Side-chain swaps in a minibinder against beta-hydroxyacyl-ACP dehydratase

The target is a beta-hydroxyacyl-ACP dehydratase from Pseudomonadota, a member of an enzyme family known from bacterial fatty acid synthesis. The site comprises an exposed strand edge, a neighbouring helix and the surrounding loops.

Target sequence: MHPILLPVAVDHPAFAGHFPGTPIVPGVVLLDEALHAIAAARGLSLRGCLLNSVKFLHPVTPGVAVSVVHEAMPNGSIRFDILADTRKIASGSVFLPDAS

The 71-residue starting binder: QNFDFIFWITPKIRIELTSENNSDKLVKKAARELVKLEVKQAGLEGISKENFQLAFEFMYKALKDAIKKFA

Structure prediction before any mutation:
């Protein structure tokens, strides 16, 4: 499916502590946004999802545009990459059991 | 059948948080390793213990919340 721009809140309350003077978007925040975007794009629920092989590859600062690309695999999982421009920030796969 | 999260922090560090294995101790370990990775990636190896603790507490809460959403 098509790349989806992720809404990264520049004022997220964690940035004061992560890290003072050097704000970096926490990888779990990016993952949470990516999974919501994938589920919404595919009309699926995140309930009971199985998240596998997640790798955090490169930091991103607030304000840097990030997107997720995602592809359904033959085994029923969805492979995804989180990108800043062309750079992979994170990658992984997810299985969404509620495929209504 | 129900794997929740499998993280590859480094080529040698793999953390599994599943529906059957997500004890508080294991979630804290995952949060610590993820913060350590982010510190290294940002070049912040001189970070104070206080600032590390704050980042850890956020990461721990974020992981707990994510587990709830996905379980």
């Amino acid at each position: 499916m098509h790349p989806i721009l992720l809404p990264v809140a520049v004022d997220h309350p964690a940035f004061a502590g992560h890290f003072p003077g050097t704000p970096i978007v926490p990888g779990v925040v990016l993952l949470d946004e990516a999974l919501h975007a994938i589920a919404a794009a595919r009309g699926l629920s995140l309930r009971g999802c199985l998240l596998n092989s997640v790798k955090f590859l490169h930091p991103v600062t607030p304000g840097v545009a990030v997107s997720v690309v995602h592809e359904a695999m033959p085994n029923g999982s969805i492979r995804f990459d989180i990108l800043a421009d062309t750079r992979k920030i994170a990658s992984g796969s997810v299985f969404l059991p509620d495929a209504s | 059948q129900n794997f929740d999260f499998i993280f590859w922090i480094t080529p040698k560090i793999r953390i599994e948080l599943t529906s059957e294995n997500n004890s508080d101790k294991l979630v804290k370990k995952a949060a610590r390793e993820l913060v350590k990775l982010e510190v290294k990636q940002a070049g912040l190896e001189g970070i104070s213990k206080e600032n590390f603790q704050l980042a850890f507490e956020f990461m721990y809460k974020a992981l707990k919340d994510a587990i709830k959403k996905f379980a």

The binder's first strand pairs with target Leu51 to Val54. Its first helix lies against target Phe19 and Phe56, and its second follows the target helix bearing Val28, Asp32 and His36. All structures and effects on binding described here are computed, not measured in a laboratory. Each round makes one or more swaps in the parent, the best design so far.

1. Here we examine Asp4Arg + Leu34Ile. Binder Asp4, on the strand, pairs with the backbone of target Leu51, while Leu34, in the first helix, rests on target Phe56. Predicted binding is enhanced, and this becomes the parent. Arg4 extends the backbone pairing to target Cys49 and lies against target Leu50, and Ile34 keeps the Phe56 contact. The longer pairing is a plausible cause, though neither swap is tested alone.

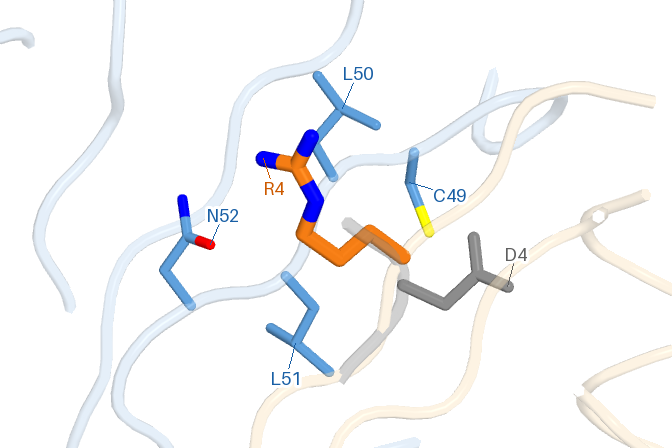
Asp4Arg, with the old side chain in gray, the new one in orange, and target Cys49, Leu50, Leu51 and Asn52 in blue. Here and below, any dashes link polar atoms that lie close in one sampled model; some don't hold up in repeat predictions, and the text doesn't count them.

2. Ile34Tyr changes the same helix position, where isoleucine meets target Phe56. Introducing it greatly decreases predicted affinity, and the parent stays. The variant cannot be placed reliably on the target, so there are no new contacts to inspect. A space that accepts leucine and isoleucine may simply be too tight for a phenol ring.

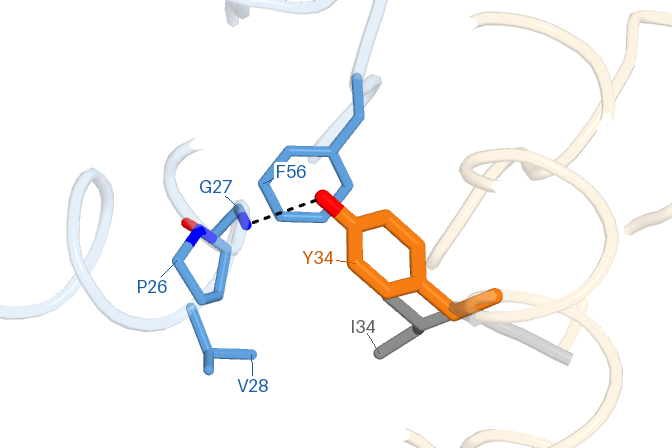
Ile34Tyr beside target Pro26, Gly27, Val28 and Phe56.

3. Phe3Val alters the loop before the binder's strand, where the ring only grazes target Gly48, Cys49 and Leu50. It makes modelled binding much stronger and is carried forward. Val3 settles against target Gly48, as does binder Gln1, although binder Ala62 and Leu63 lose contact with target Val28. The smaller side chain probably lets the binder's N-terminus approach the target loop, where glycine leaves the backbone exposed.

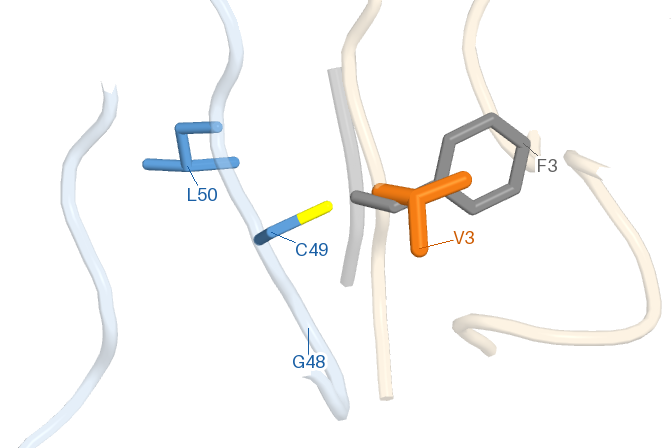
Phe3Val with target Gly48, Cys49 and Leu50.

4. Lys69Arg + Phe70Leu changes the end of the second helix. Binder Lys69 forms a salt bridge with target Asp32; Phe70 sits among target Leu35, His36, Leu46 and Cys49, its backbone bonded to target Gly48. The variant is predicted to perform far worse than the parent and is dropped. Arg69 keeps the bridge and touches target His36, but Leu70 retains only Leu46, and binder Val3 leaves Gly48. An underfilled hydrophobic pocket seems the likeliest cause, though the arginine may contribute.

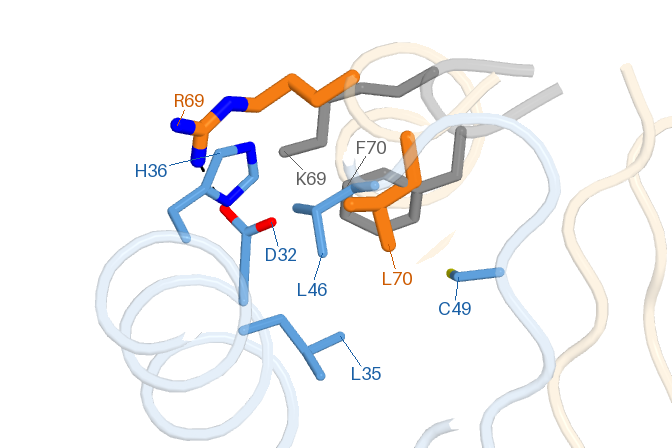
Lys69Arg + Phe70Leu among target Asp32, Leu35, His36, Leu46 and Cys49.

5. Ile6Thr + Ile34Lys involves both strand and first helix. Binder Ile6 hydrogen-bonds through its backbone to target Leu51, Ser53 and Val54 and leans on target Asn52, while Ile34 touches target Phe56. In the computation, the pair weakens binding severely, so the parent stands. No dependable bound arrangement emerges. Lysine may bring charge into a nonpolar contact, and threonine offers less hydrophobic surface, but their effects cannot be separated.

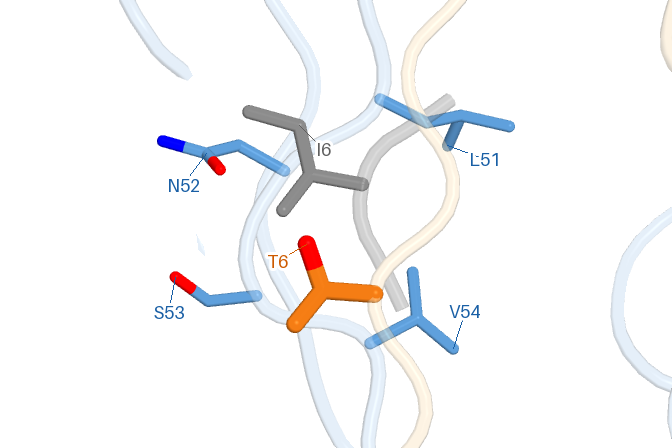
Ile6Thr alongside target Leu51, Asn52, Ser53 and Val54.

6. Next we examine Asn2Ser + Glu38Phe. Binder Asn2 skims target Gly48 to Leu50. Glu38, in the first helix, lies against target His18 and Phe19 and hydrogen-bonds to that histidine and the backbone of target Gly27. Predicted binding is sharply diminished, and neither swap is kept. Ser2 remains peripheral, while Phe38 touches target His18, Phe19, Ile24, Pro26, Gly27 and Phe56. That broad packing apparently cannot replace the glutamate's hydrogen bonds.

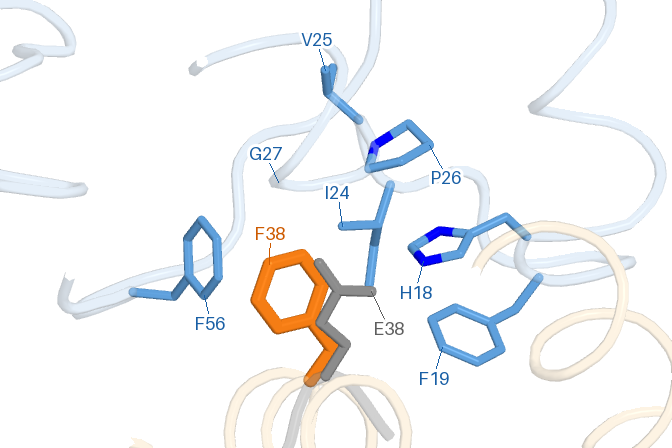
Glu38Phe with target His18, Phe19, Ile24 to Gly27, and Phe56.

7. Leu54Glu + Ala71Glu places acids in the binder's second helix and at its C-terminus, where the old residues just brush target Gly17 and Arg47, respectively. Introducing them leaves predicted affinity essentially unchanged, and the parent is retained. Glu54 now rests on Gly17, Glu71 still hardly reaches Arg47, and binder Ala42 loses target Ile24. Both positions probably remain exposed enough to keep a charge solvated.

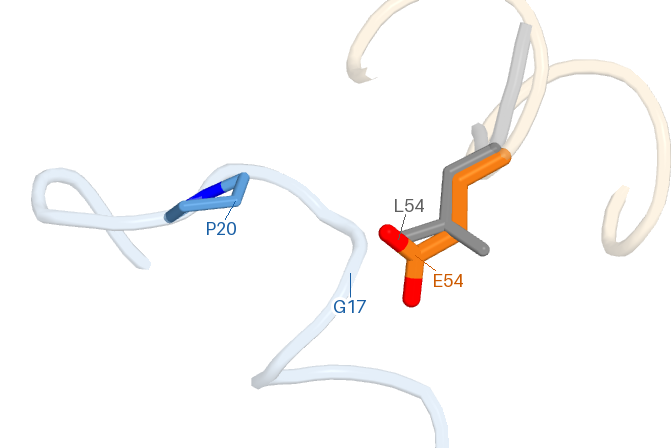
Leu54Glu near target Gly17 and Pro20.

8. Asn51Asp + Phe58Val falls in the second helix, where binder Asn51 touches target Pro20 and Phe58 covers target Ala14, Pro26 and Val29. The pair makes computed binding weaker and is set aside. Asp51 keeps its contact, but Val58 reaches only Ala14. Packing shifts elsewhere, with binder Met59 picking up target Pro26 and binder Leu37 losing target Phe56. Valine is probably too small for this patch, although the new charge could also matter.

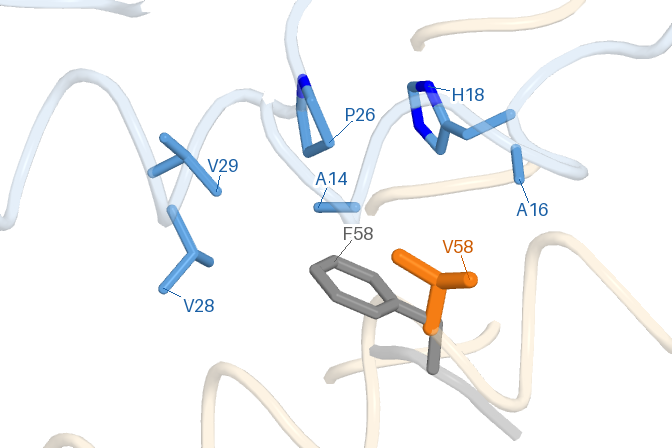
Phe58Val facing target Ala14, Pro26, Val28 and Val29.

9. Gln41Val replaces a first-helix residue that hydrogen-bonds to the backbone of target Phe56 and lies against target Pro59. The variant is predicted to perform far worse than the parent, which stays. Val41 still touches Pro59, but the hydrogen bond is gone, and binder Val3, Arg4 and Trp8 lose contacts with target Gly48, Asn52 and Lys55, respectively. The amide likely acts as an anchor that a hydrocarbon cannot supply.

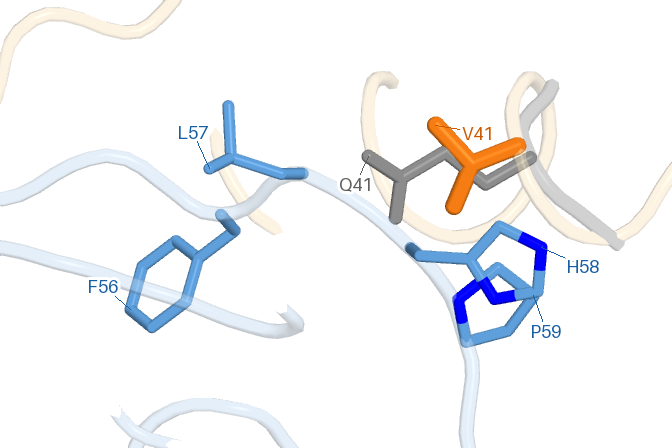
Gln41Val beside target Phe56, Leu57, His58 and Pro59.

10. Phe5Ile + Glu38Arg changes the strand residue lying on target Leu51 and the glutamate bonded to target His18 and Gly27. The calculation predicts weaker binding, and the pair is dropped. Ile5 keeps Leu51, but binder Val3 loses target Gly48. Arg38 lies against target Phe19 and Phe56 and bonds instead to the backbone of target Val25. Arginine donates hydrogen bonds where glutamate accepts them, so it presumably cannot serve the same partners.

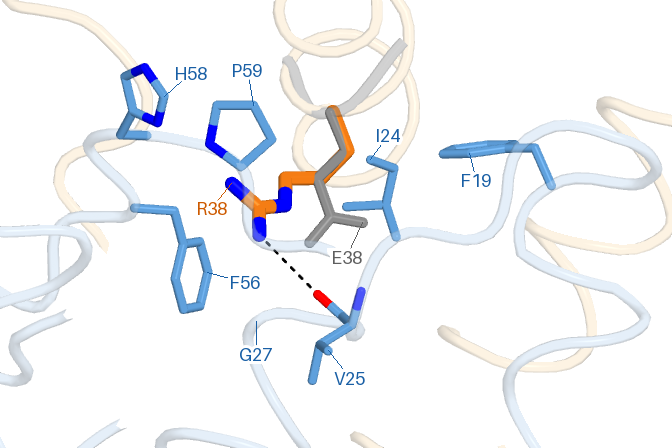
Glu38Arg with target Phe19, Ile24, Val25, Gly27 and Phe56.

11. This round examines Val3His, at the binder loop position resting on target Gly48. Modelled binding is greatly diminished, so valine stays. His3 only skims target Gly48 and Cys49, binder Gln1 leaves target Arg47 and Gly48, and binder Arg4 loses its backbone bond to Cys49. As with phenylalanine, a ring here seems to hold the N-terminus away from the target.

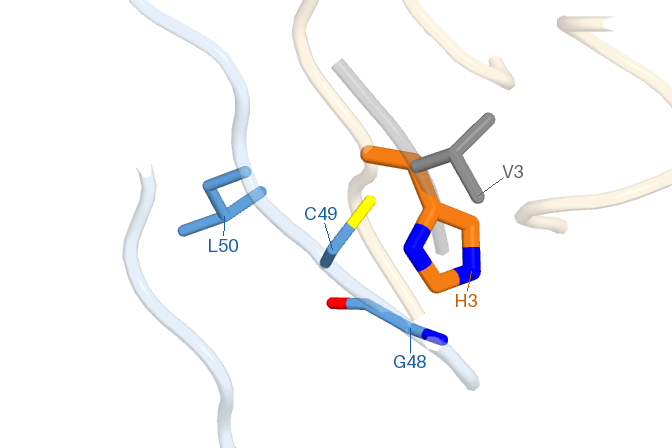
Val3His next to target Gly48, Cys49 and Leu50.

12. Phe5Met + Glu38Arg again replaces the ring on target Leu51 and the carboxylate bonded to target His18 and Gly27. Introducing the pair decreases predicted affinity, and the parent is unchanged. Met5 holds Leu51 and Arg38 again bonds to target Val25, while binder Val3 and Leu37 lose target Gly48 and Phe56, respectively. The shared arginine is the natural suspect, but both variants carrying it also lack Phe5.

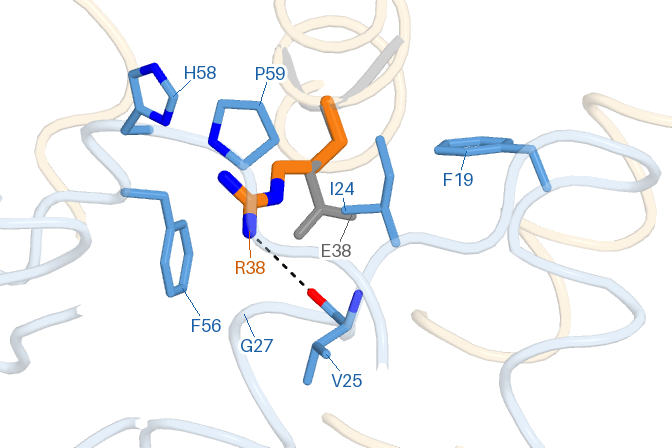
Glu38Arg amid target Phe19, Val25, Gly27, Phe56 and His58.

13. Trp8Tyr + Glu38Lys combines a strand swap with another replacement of the glutamate bonded to target His18 and Gly27. Binder Trp8 lies over target Ser53 and Lys55 and pairs with the backbone of target Val54. The swaps make expected binding much weaker and are discarded. Tyr8 preserves the tryptophan's contacts, whereas Lys38 keeps only target Phe19, which again points to the missing carboxylate.

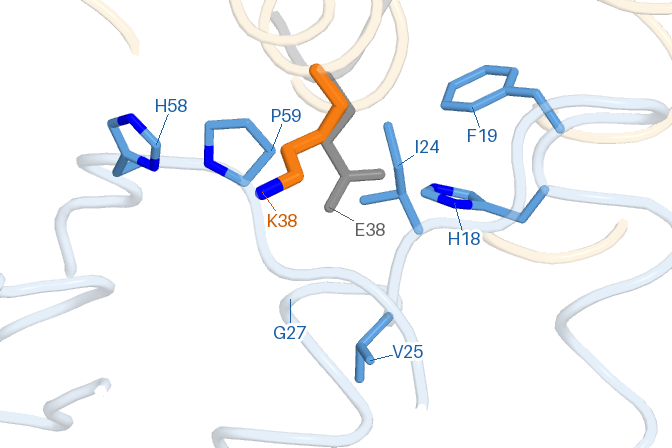
Glu38Lys with target His18, Phe19, Ile24, Val25 and Gly27.

14. Gln41Ser shortens the side chain that bonds to the backbone of target Phe56 and touches target Pro59. In the model, this variant performs far worse than the parent and is not kept. Ser41 retains Pro59 but makes no hydrogen bond to Phe56. Taken with the valine result, this suggests that the position needs both polarity and reach.

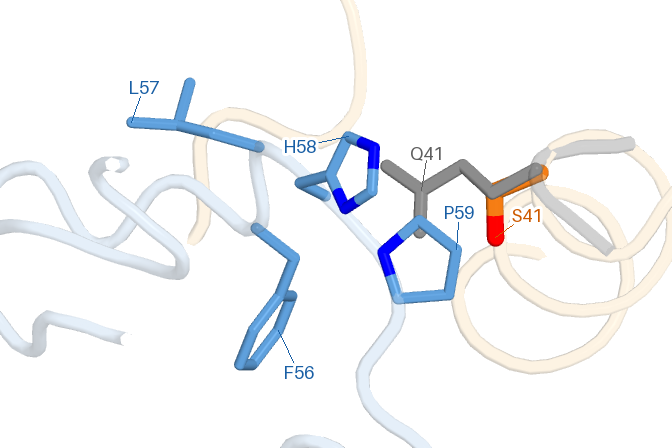
Gln41Ser beside target Phe56, Leu57, His58 and Pro59.

15. Trp8Asp replaces the indole lying across target Ser53 and Lys55. It is predicted to strengthen binding, and the variant becomes the parent. Asp8 keeps the backbone pairing with target Val54 and the contact with Lys55, with which it now forms a salt bridge. A complementary charge apparently suits this lysine better than aromatic cover does.

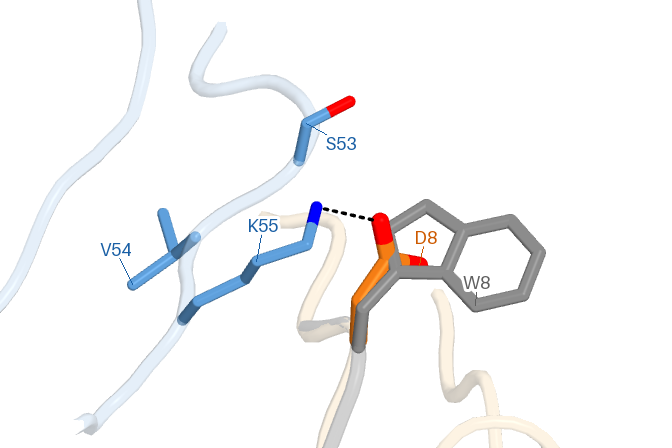
Trp8Asp opposite target Ser53, Val54 and Lys55.

16. Here we examine Asn2Arg + Asn51Met. Binder Asn2 lightly brushes target Gly48 and Leu50, and Asn51 rests on target Pro20. Predicted binding is diminished, so the parent stays. Arg2 makes only glancing contact with target Gly48 to Leu50, and Met51 still touches Pro20. These contacts do not explain the loss.

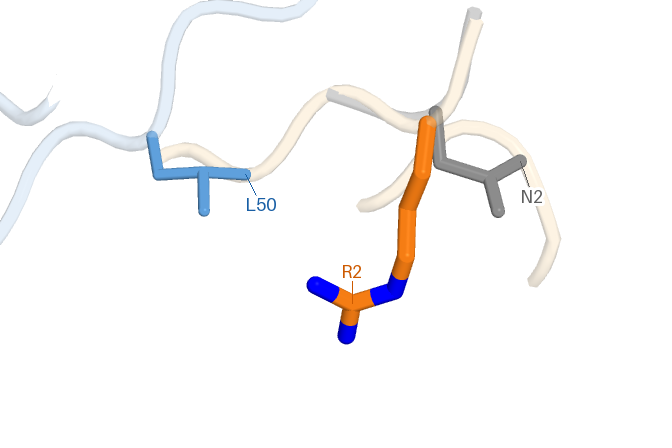
Asn2Arg near target Leu50.

17. Gln1Ser + Ala66Leu changes the binder's first residue, which lies on target Arg47 and Gly48, and a second-helix alanine with no consistent target contact. Introducing the pair increases predicted affinity, and both are kept. Ser1 loosens its contacts, but Leu66 reaches target Val28 and Asp32. Binder Phe5 gains target Cys49, and Asp8 hydrogen-bonds to target Ser53 as binder Ile6 loses its backbone bond there. Leucine plausibly fills a gap between the helices, though its effect is not isolated.

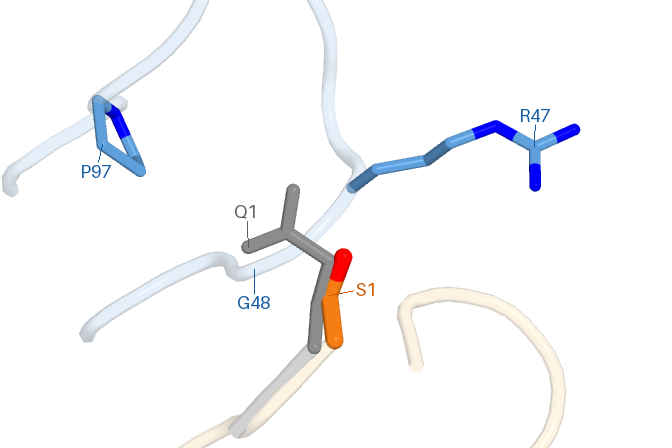
Gln1Ser with target Arg47, Gly48 and Pro97.

The best design of the series carries Gln1Ser + Phe3Val + Asp4Arg + Trp8Asp + Leu34Ile + Ala66Leu. It ranks far above the start in predicted binding, and its interface is modelled with confidence.

Its sequence: SNVRFIFDITPKIRIELTSENNSDKLVKKAAREIVKLEVKQAGLEGISKENFQLAFEFMYKALKDLIKKFA

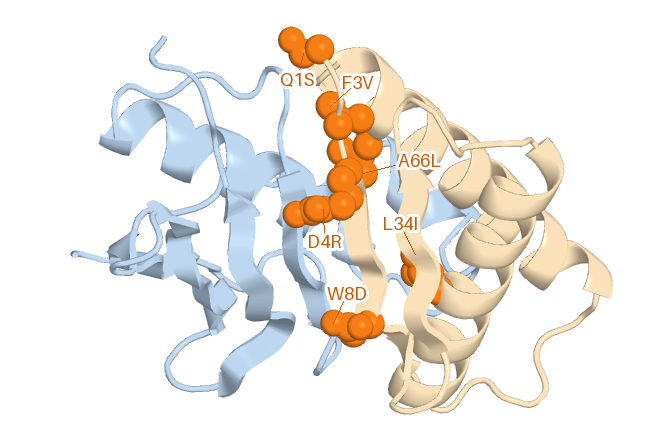
The whole final complex, with the target in pale blue, the binder in pale orange and the side chains that differ from the start as orange spheres.

Against this target, the predictions favor a binder strand whose residues 4 to 8 pair with target Cys49 to Val54. They prefer a compact valine at binder position 3, against target Gly48, and an aspartate at 8, opposite target Lys55. In the first helix, they favor Glu38 for hydrogen bonding to target His18 and Gly27, Gln41 for reaching the backbone of target Phe56, and an aliphatic residue at 34 against that ring. Binder Val35, Val39, Leu44 and Ile47 surround target Phe19, though none is varied here.

In the second helix, the favored design has phenylalanines at 58 and 70 on hydrophobic patches, leucine at 66 against target Val28, and a positive charge at 69 for target Asp32. The evidence for these, as for Arg4 and Glu38, comes from paired swaps. The predictions argue against rings at binder position 3, tyrosine at 34 and short side chains at 41 and, less directly, against lysine at 34, basic or aromatic residues at 38, and smaller side chains at 58 or 70.